# Side-chain swaps in a nanobody against a short-chain dehydrogenase

The target is a short-chain dehydrogenase sequence from Bacillota, possibly a single domain of the enzyme. Its modelled site spans a strand and neighbouring helices.

Target sequence: MEKNVLNTDLTGKVAVVTGASGTLCSIFAKALARAGAKVALLGRNMDKLKELADEIEAEGGIAKGYTCNVMNKANCLQVAEDVLADLGLREQN

Starting binder, a 125-residue nanobody: QVQLQESGGGLVQAGGSLRLSCAASGGTFSDLEMGWFRQAPGKEREFVAASDSSNGRTYYADSVRGRFTISRDNAKNTVYLEMNSLKPEDTAVYYCAADRGFFPKRNVPENYRFWGQGTQVTVSS

Predicted starting complex, target first:
């Protein structure tokens, strides 16, 4: 359970948002980035993921987009490895 | 892990043409965001061109727009940079770069995880 999505500090955390090009999930992605999380944006619509990542970076957040079919296990496993390497192991400063 | 190997560099006369190749291995080529960067002696590495994996969009630095073309051959796991109307200012080491995800800014070298060794392009006047 996330401790407090209304008033929490997620600095040093990585958040994975599936369906990130959707309206509701894009709102969640921005909120997580504003809380300090590095956000992995997973979805099928690259143009919408790019727009969302641009918005997050304009506010000073960290986001990276991944095209992903969440019903494809091999794709999900590769994206998980990529997220770990890109956002989980990368020095923040 | 993804490995990249550039080829096709060399010496060419101003106004001439050259095609660089970058062969990728160790991953799924159709998922790779691909880019070309270059670095002249004493200068910072600069963006040249990029190609999106999913929609085929291409991006170019203003200094090369209309002269250079990035393209892909999925059957050969290779990305190309066709360079036309070459100028002495194009002299640099050209690097191929790749990543499986994308940041919004394709012209930032730190957004690419995998890099080739580089190939020298020298344009004589």
């Amino acid at each position: 359970m996330e401790k407090n999505v209304l008033n929490t500090d997620l600095t040093g955390k990585v958040a994975v948002v599936t369906g990130a090009s959707g309206t509701l999930c894009s709102i969640f992605a921005k909120a997580l980035a504003r809380a300090g999380a590095k956000v992995a944006l997973l979805g099928r619509n690259m143009d919408k993921l790019k727009e969302l990542a641009d918005e997050i970076e304009a506010e000073g957040g960290i986001a990276k987009g991944y095209t992903c079919n969440v019903m494809n296990k091999a794709n999900c496993l590769q994206v998980a490895e990529d997220v770990l390497a890109d956002l989980g192991l990368r020095e923040q400063n | 892990q993804v490995q990249l190997q550039e080829s096709g560099g060399g010496l060419v006369q101003a106004g001439g043409s050259l095609r660089l190749s970058c062969a990728a291995s160790g991953g799924t080529f159709s998922d790779l965001e691909m880019g070309w960067f270059r670095q002249a002696p004493g200068k910072e590495r600069e963006f040249v061109a990029a190609s999106d994996s999913s929609n085929g969009r291409t991006y170019y630095a203003d200094s090369v727009r209309g002269r250079f073309t990035i393209s892909r051959d999925n059957a050969k796991n290779t990305v190309y940079l066709e360079m036309n109307s070459l100028k002495p200012e194009d002299t640099a080491v050209y690097y191929c770069a790749a990543d499986r995800g994308f940041f919004p800014k394709r012209n930032v070298p730190e957004n690419y995880r995998f890099w080739g060794q580089g190939t020298q392009v020298t344009v004589s006047s």

All structures and effects on binding are computed, not measured. Numbering is sequential along each chain and follows no antibody scheme. Each step makes one or more swaps in the parent, the best binder so far, and is compared with it.

## The CDR3 loop

Step 1 makes the swap D99G, and the predicted hold on the target is looser. The swap removes a charge and frees the backbone, but neither version has a reliable pose, so contacts cannot explain the result.

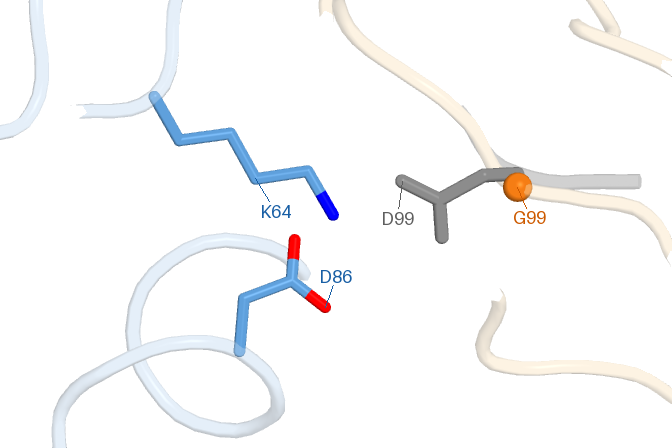
D99G near target K64 and D86, with the old side chain gray, the new one orange and target residues blue. Only one of the repeated predictions is pictured each time, with dashes for its possible hydrogen bonds; a bond that most other predictions lack is treated as absent in the text.

Step 2, G101Q, is predicted to bind worse. Glutamine adds polar bulk where glycine has no side chain, and the binder's placement remains uncertain.

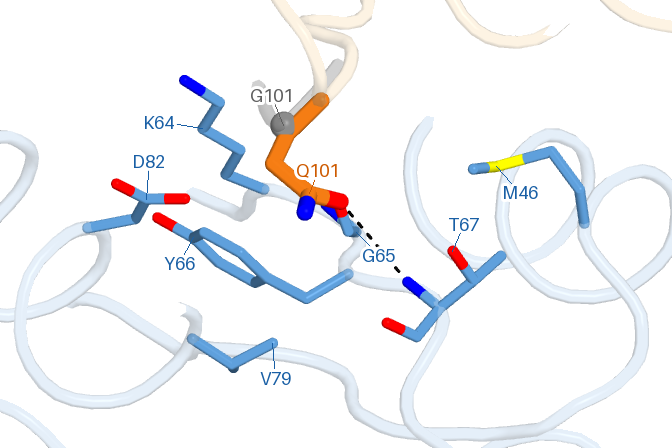
G101Q with target residues including K64, G65 and Y66.

In step 3, E110D would make binding about the same, on this prediction. The side chain shortens and keeps its charge, still without a dependable pose. The starting design remains the parent.

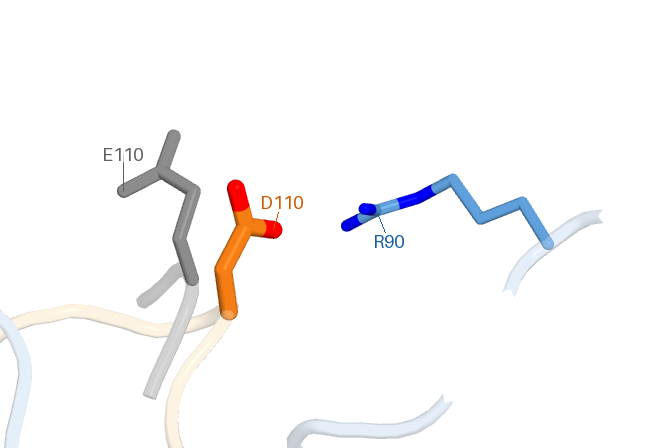
E110D with target R90.

Under G101L, in step 4, predicted affinity goes down. There are again no trustworthy contacts, but since polar glutamine and nonpolar leucine both lose, size may be the difficulty.

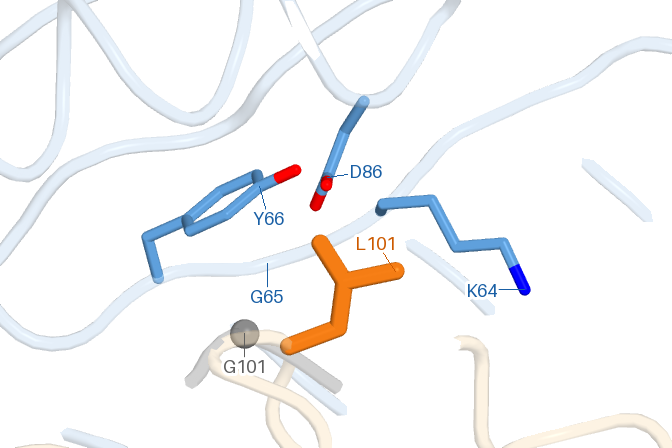
G101L with target K64, G65, Y66 and D86.

Step 5, F103D, improves predicted affinity. The binder now adopts a defined pose, with D103 resting against target K64. An acid plausibly suits this lysine's surroundings better than a phenyl ring does. This design becomes the parent.

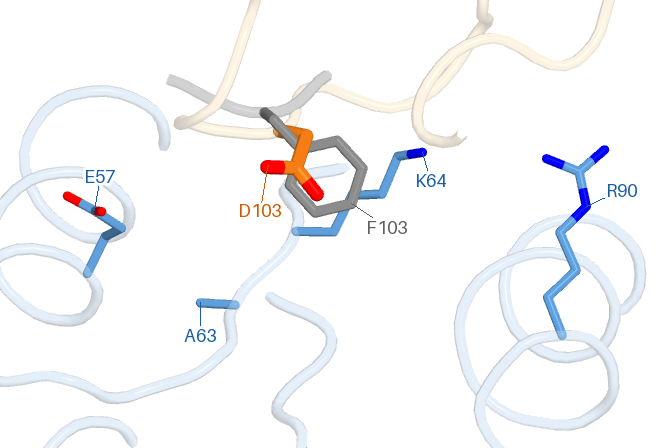
F103D with target E57, A63, K64 and R90.

Step 6 combines D99S and F102P, and the modelled hold is far looser. In the parent, D99 forms a salt bridge with target K64, although it lies near the like-charged target D86. Binder F102 packs against target K50, A53 and G65 and makes a backbone-to-backbone hydrogen bond with that glycine. The variant has no reliable pose. Serine lacks the charge, and proline lacks both the aromatic ring and a backbone NH, so either could be responsible.

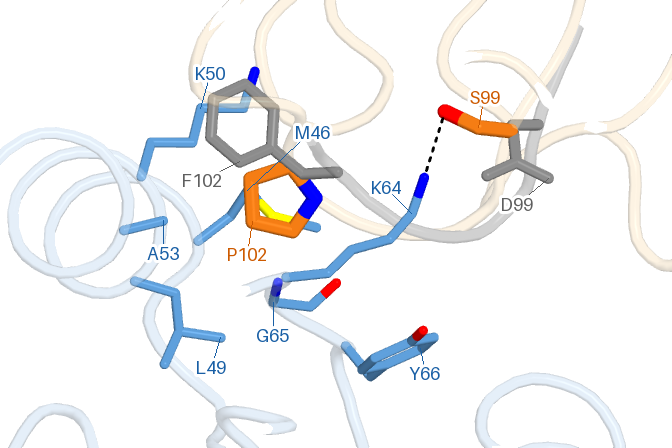
F102P and D99S with target residues including K50, A53, K64 and G65.

Step 7, F102M alone, is predicted to bind far worse. The pose becomes uncertain, along with the packing against target K50, A53 and G65. Methionine is hydrophobic but flexible, which suggests that the ring's flat, rigid shape matters.

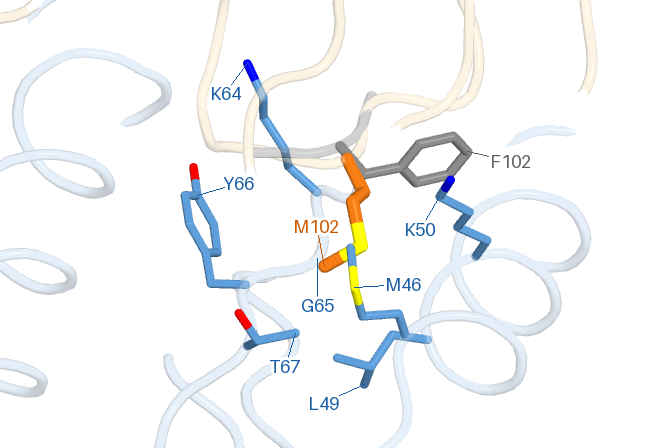
F102M with target residues including M46, K50 and G65.

## CDR2 and CDR3 around target K50

In step 8, D52Q with F102W would make binding far weaker, as modelled. Both parent residues, D52 in CDR2 and F102 in CDR3, lie against target K50, whereas the variant cannot be placed with confidence. Losing an acid beside the lysine may hurt, as may the larger ring, and the two effects are not separated.

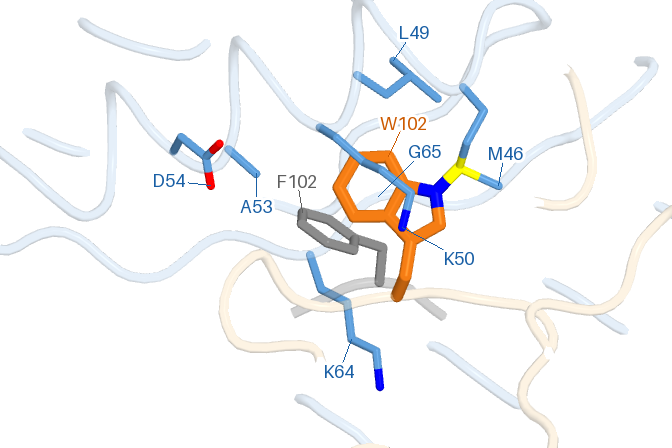
F102W with target residues including K50, A53, D54 and G65.

Under S53D, in step 9, computed affinity falls sharply. Binder S53 hydrogen-bonds to target K50, and with aspartate there is no settled pose. Although an acid looks attractive beside a lysine, this position may need the size and geometry of a small hydroxyl.

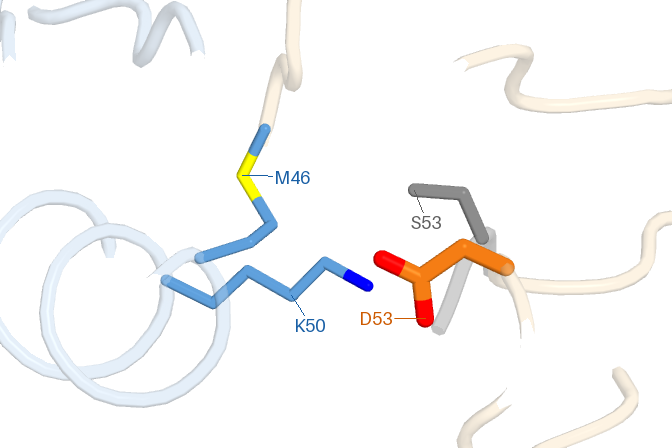
S53D with target M46 and K50.

Step 10, D52E, improves predicted affinity. Binder D52 only rests against target K50, while E52 forms a salt bridge with it, probably because the extra methylene brings the charge within reach. Binder F102 loses its packing against target G65 but keeps the backbone hydrogen bond. The swap is carried forward.

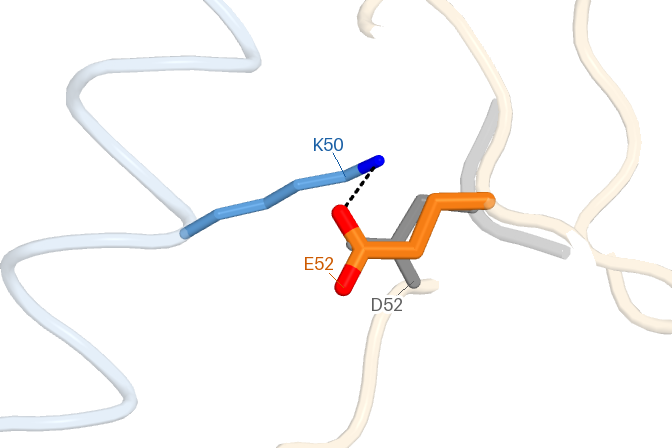
D52E with target K50.

## CDR3 along the target strand

Step 11 introduces D99F, and the predicted hold is far looser. Phenylalanine removes the like-charge pairing with target D86, but it cannot form the salt bridge to target K64, and the pose is no longer reliable. Together with D99G, this suggests that aspartate is worth more here than any repulsion costs.

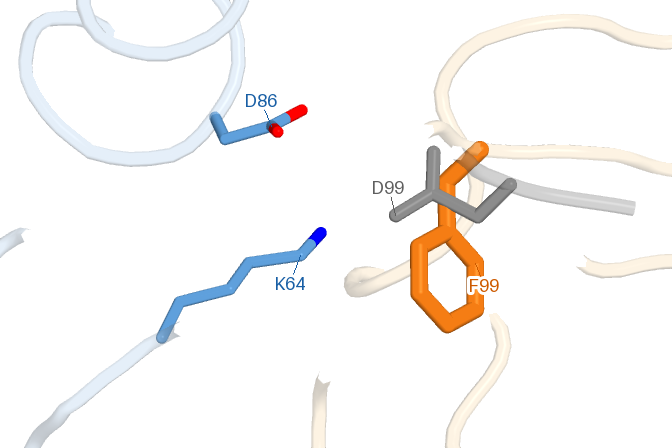
D99F with target K64 and D86.

Step 12, G101A with K105R, is predicted to bind better. Binder G101 only grazes target K64, G65 and Y66, whereas A101 packs against that tyrosine. Binder K105 lies against target E57, while R105 merely brushes target E57 and I62.

Elsewhere, binder R57 and D103 gain salt bridges to target D54 and K64, respectively, and binder R113 gains a hydrogen bond to the backbone of target D82. A backbone hydrogen bond from binder N111 to target K64 disappears. A methyl group may fit where glutamine and leucine are too large, but neither swap is tested alone. Both enter the parent.

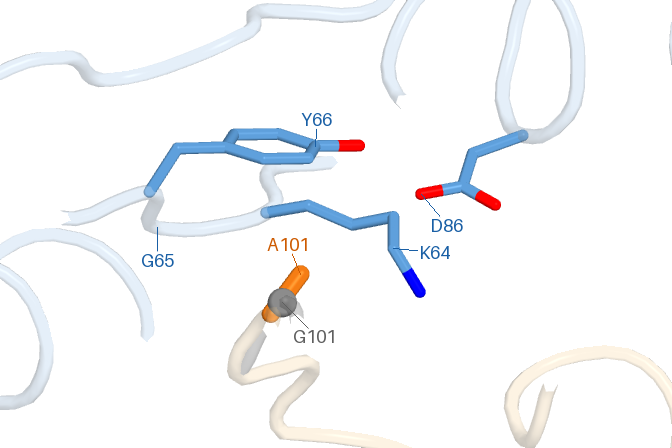
G101A with target K64, G65, Y66 and D86.

In step 13, D103G is expected to make binding far weaker. Glycine removes the side chain that packs against target K64 and forms a salt bridge with it, and the binder's placement becomes uncertain. The gain from F103D therefore seems to come from aspartate itself, beyond the removal of a bulky ring.

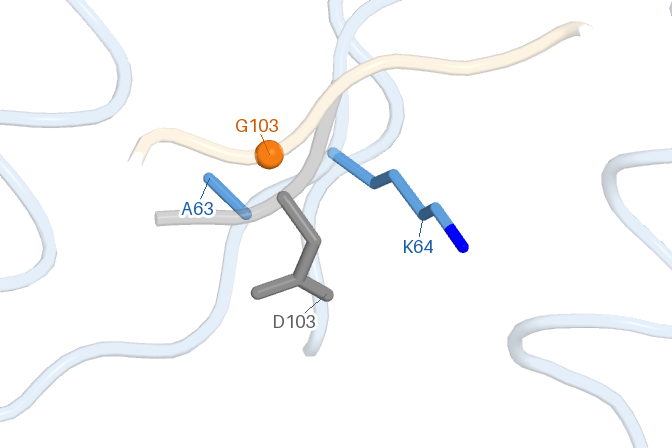
D103G with target A63 and K64.

## CDR2 and CDR3 by the target helices

Under R57K, in step 14, predicted affinity holds roughly steady. Binder R57, in CDR2, forms a salt bridge with target D54, while lysine makes no lasting contact. That bridge appears to contribute little, perhaps because water competes for the charges. The parent keeps arginine.

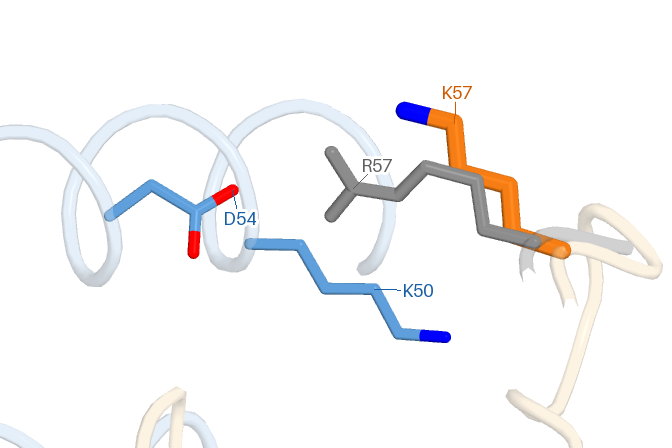
R57K with target K50 and D54.

Step 15, V108Y, leaves computed affinity about as it is. Neither side chain at this CDR3 position touches the target consistently. A salt bridge between binder R106 and target D54 is lost at no evident cost, and the swap is not retained.

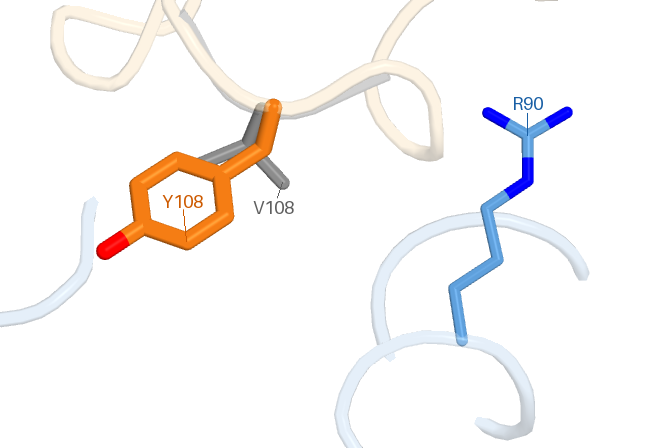
V108Y with target R90.

Step 16 makes the swap R113Y, and the modelled hold is far looser. Binder R113, in CDR3, forms salt bridges with target D82 and D86, packs against D82 and hydrogen-bonds to its backbone. Tyrosine only skims target R90. A neutral ring apparently cannot replace a long, positive side chain on this acidic helix face.

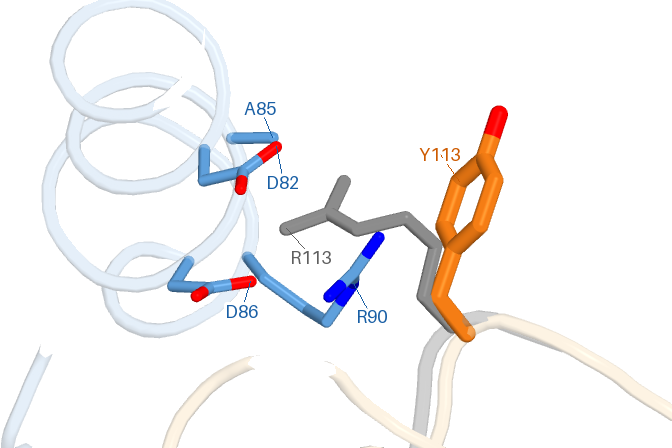
R113Y with target D82, A85, D86 and R90.

In step 17, F102Y would make binding stronger, on this prediction. Tyrosine keeps the ring's packing against target M46, K50 and A53 and the backbone hydrogen bond with target G65. It adds packing and a hydrogen bond to target D54. Binder R106 loses its salt bridge to that aspartate, and binder R113 loses its hydrogen bond to the backbone of target D82. The hydroxyl probably reaches a polar partner while preserving the ring's fit, and the swap is kept.

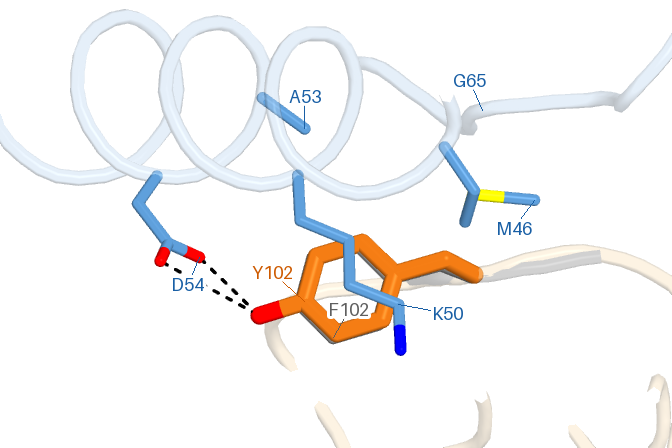
F102Y with target M46, K50, A53, D54 and G65.

## The whole interface

The best design carries D52E, G101A, F102Y, F103D and K105R. It has a confidently modelled interface and is predicted to bind far better than the starting nanobody.

Final sequence: QVQLQESGGGLVQAGGSLRLSCAASGGTFSDLEMGWFRQAPGKEREFVAASESSNGRTYYADSVRGRFTISRDNAKNTVYLEMNSLKPEDTAVYYCAADRAYDPRRNVPENYRFWGQGTQVTVSS

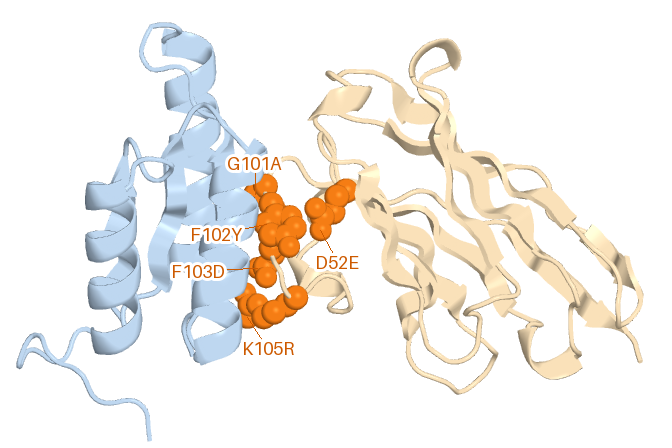
The final complex, with the target pale blue, the binder pale orange and side chains that differ from the start as orange spheres.

The predictions favor a CDR3 that lies along the target strand, with aspartate at binder position 103 to meet target K64 and tyrosine at 102 to span the strand and adjacent helix. A small residue at 101 appears to suit target Y66, although alanine's benefit is seen only together with R105, which forms a salt bridge with target E91 in the final model. Aspartate is preferred over the replacements tried at 99, though its bridge to target K64 is absent from that model.

On either side, the predictions favor binder E52 and S53 around target K50, which binder E33 in CDR1 also engages, and arginine at 113 against target D82 and D86. Binder positions 57, 108 and 110 are indifferent to the swaps tried, though 110 is tested only before a pose emerges. The changes to avoid in the binder are large side chains at 101, methionine at 102, aspartate at 53, and loss of charge at 99, 103 or 113. Proline and tryptophan at 102 and glutamine at 52 are also suspect, but appear only in paired swaps.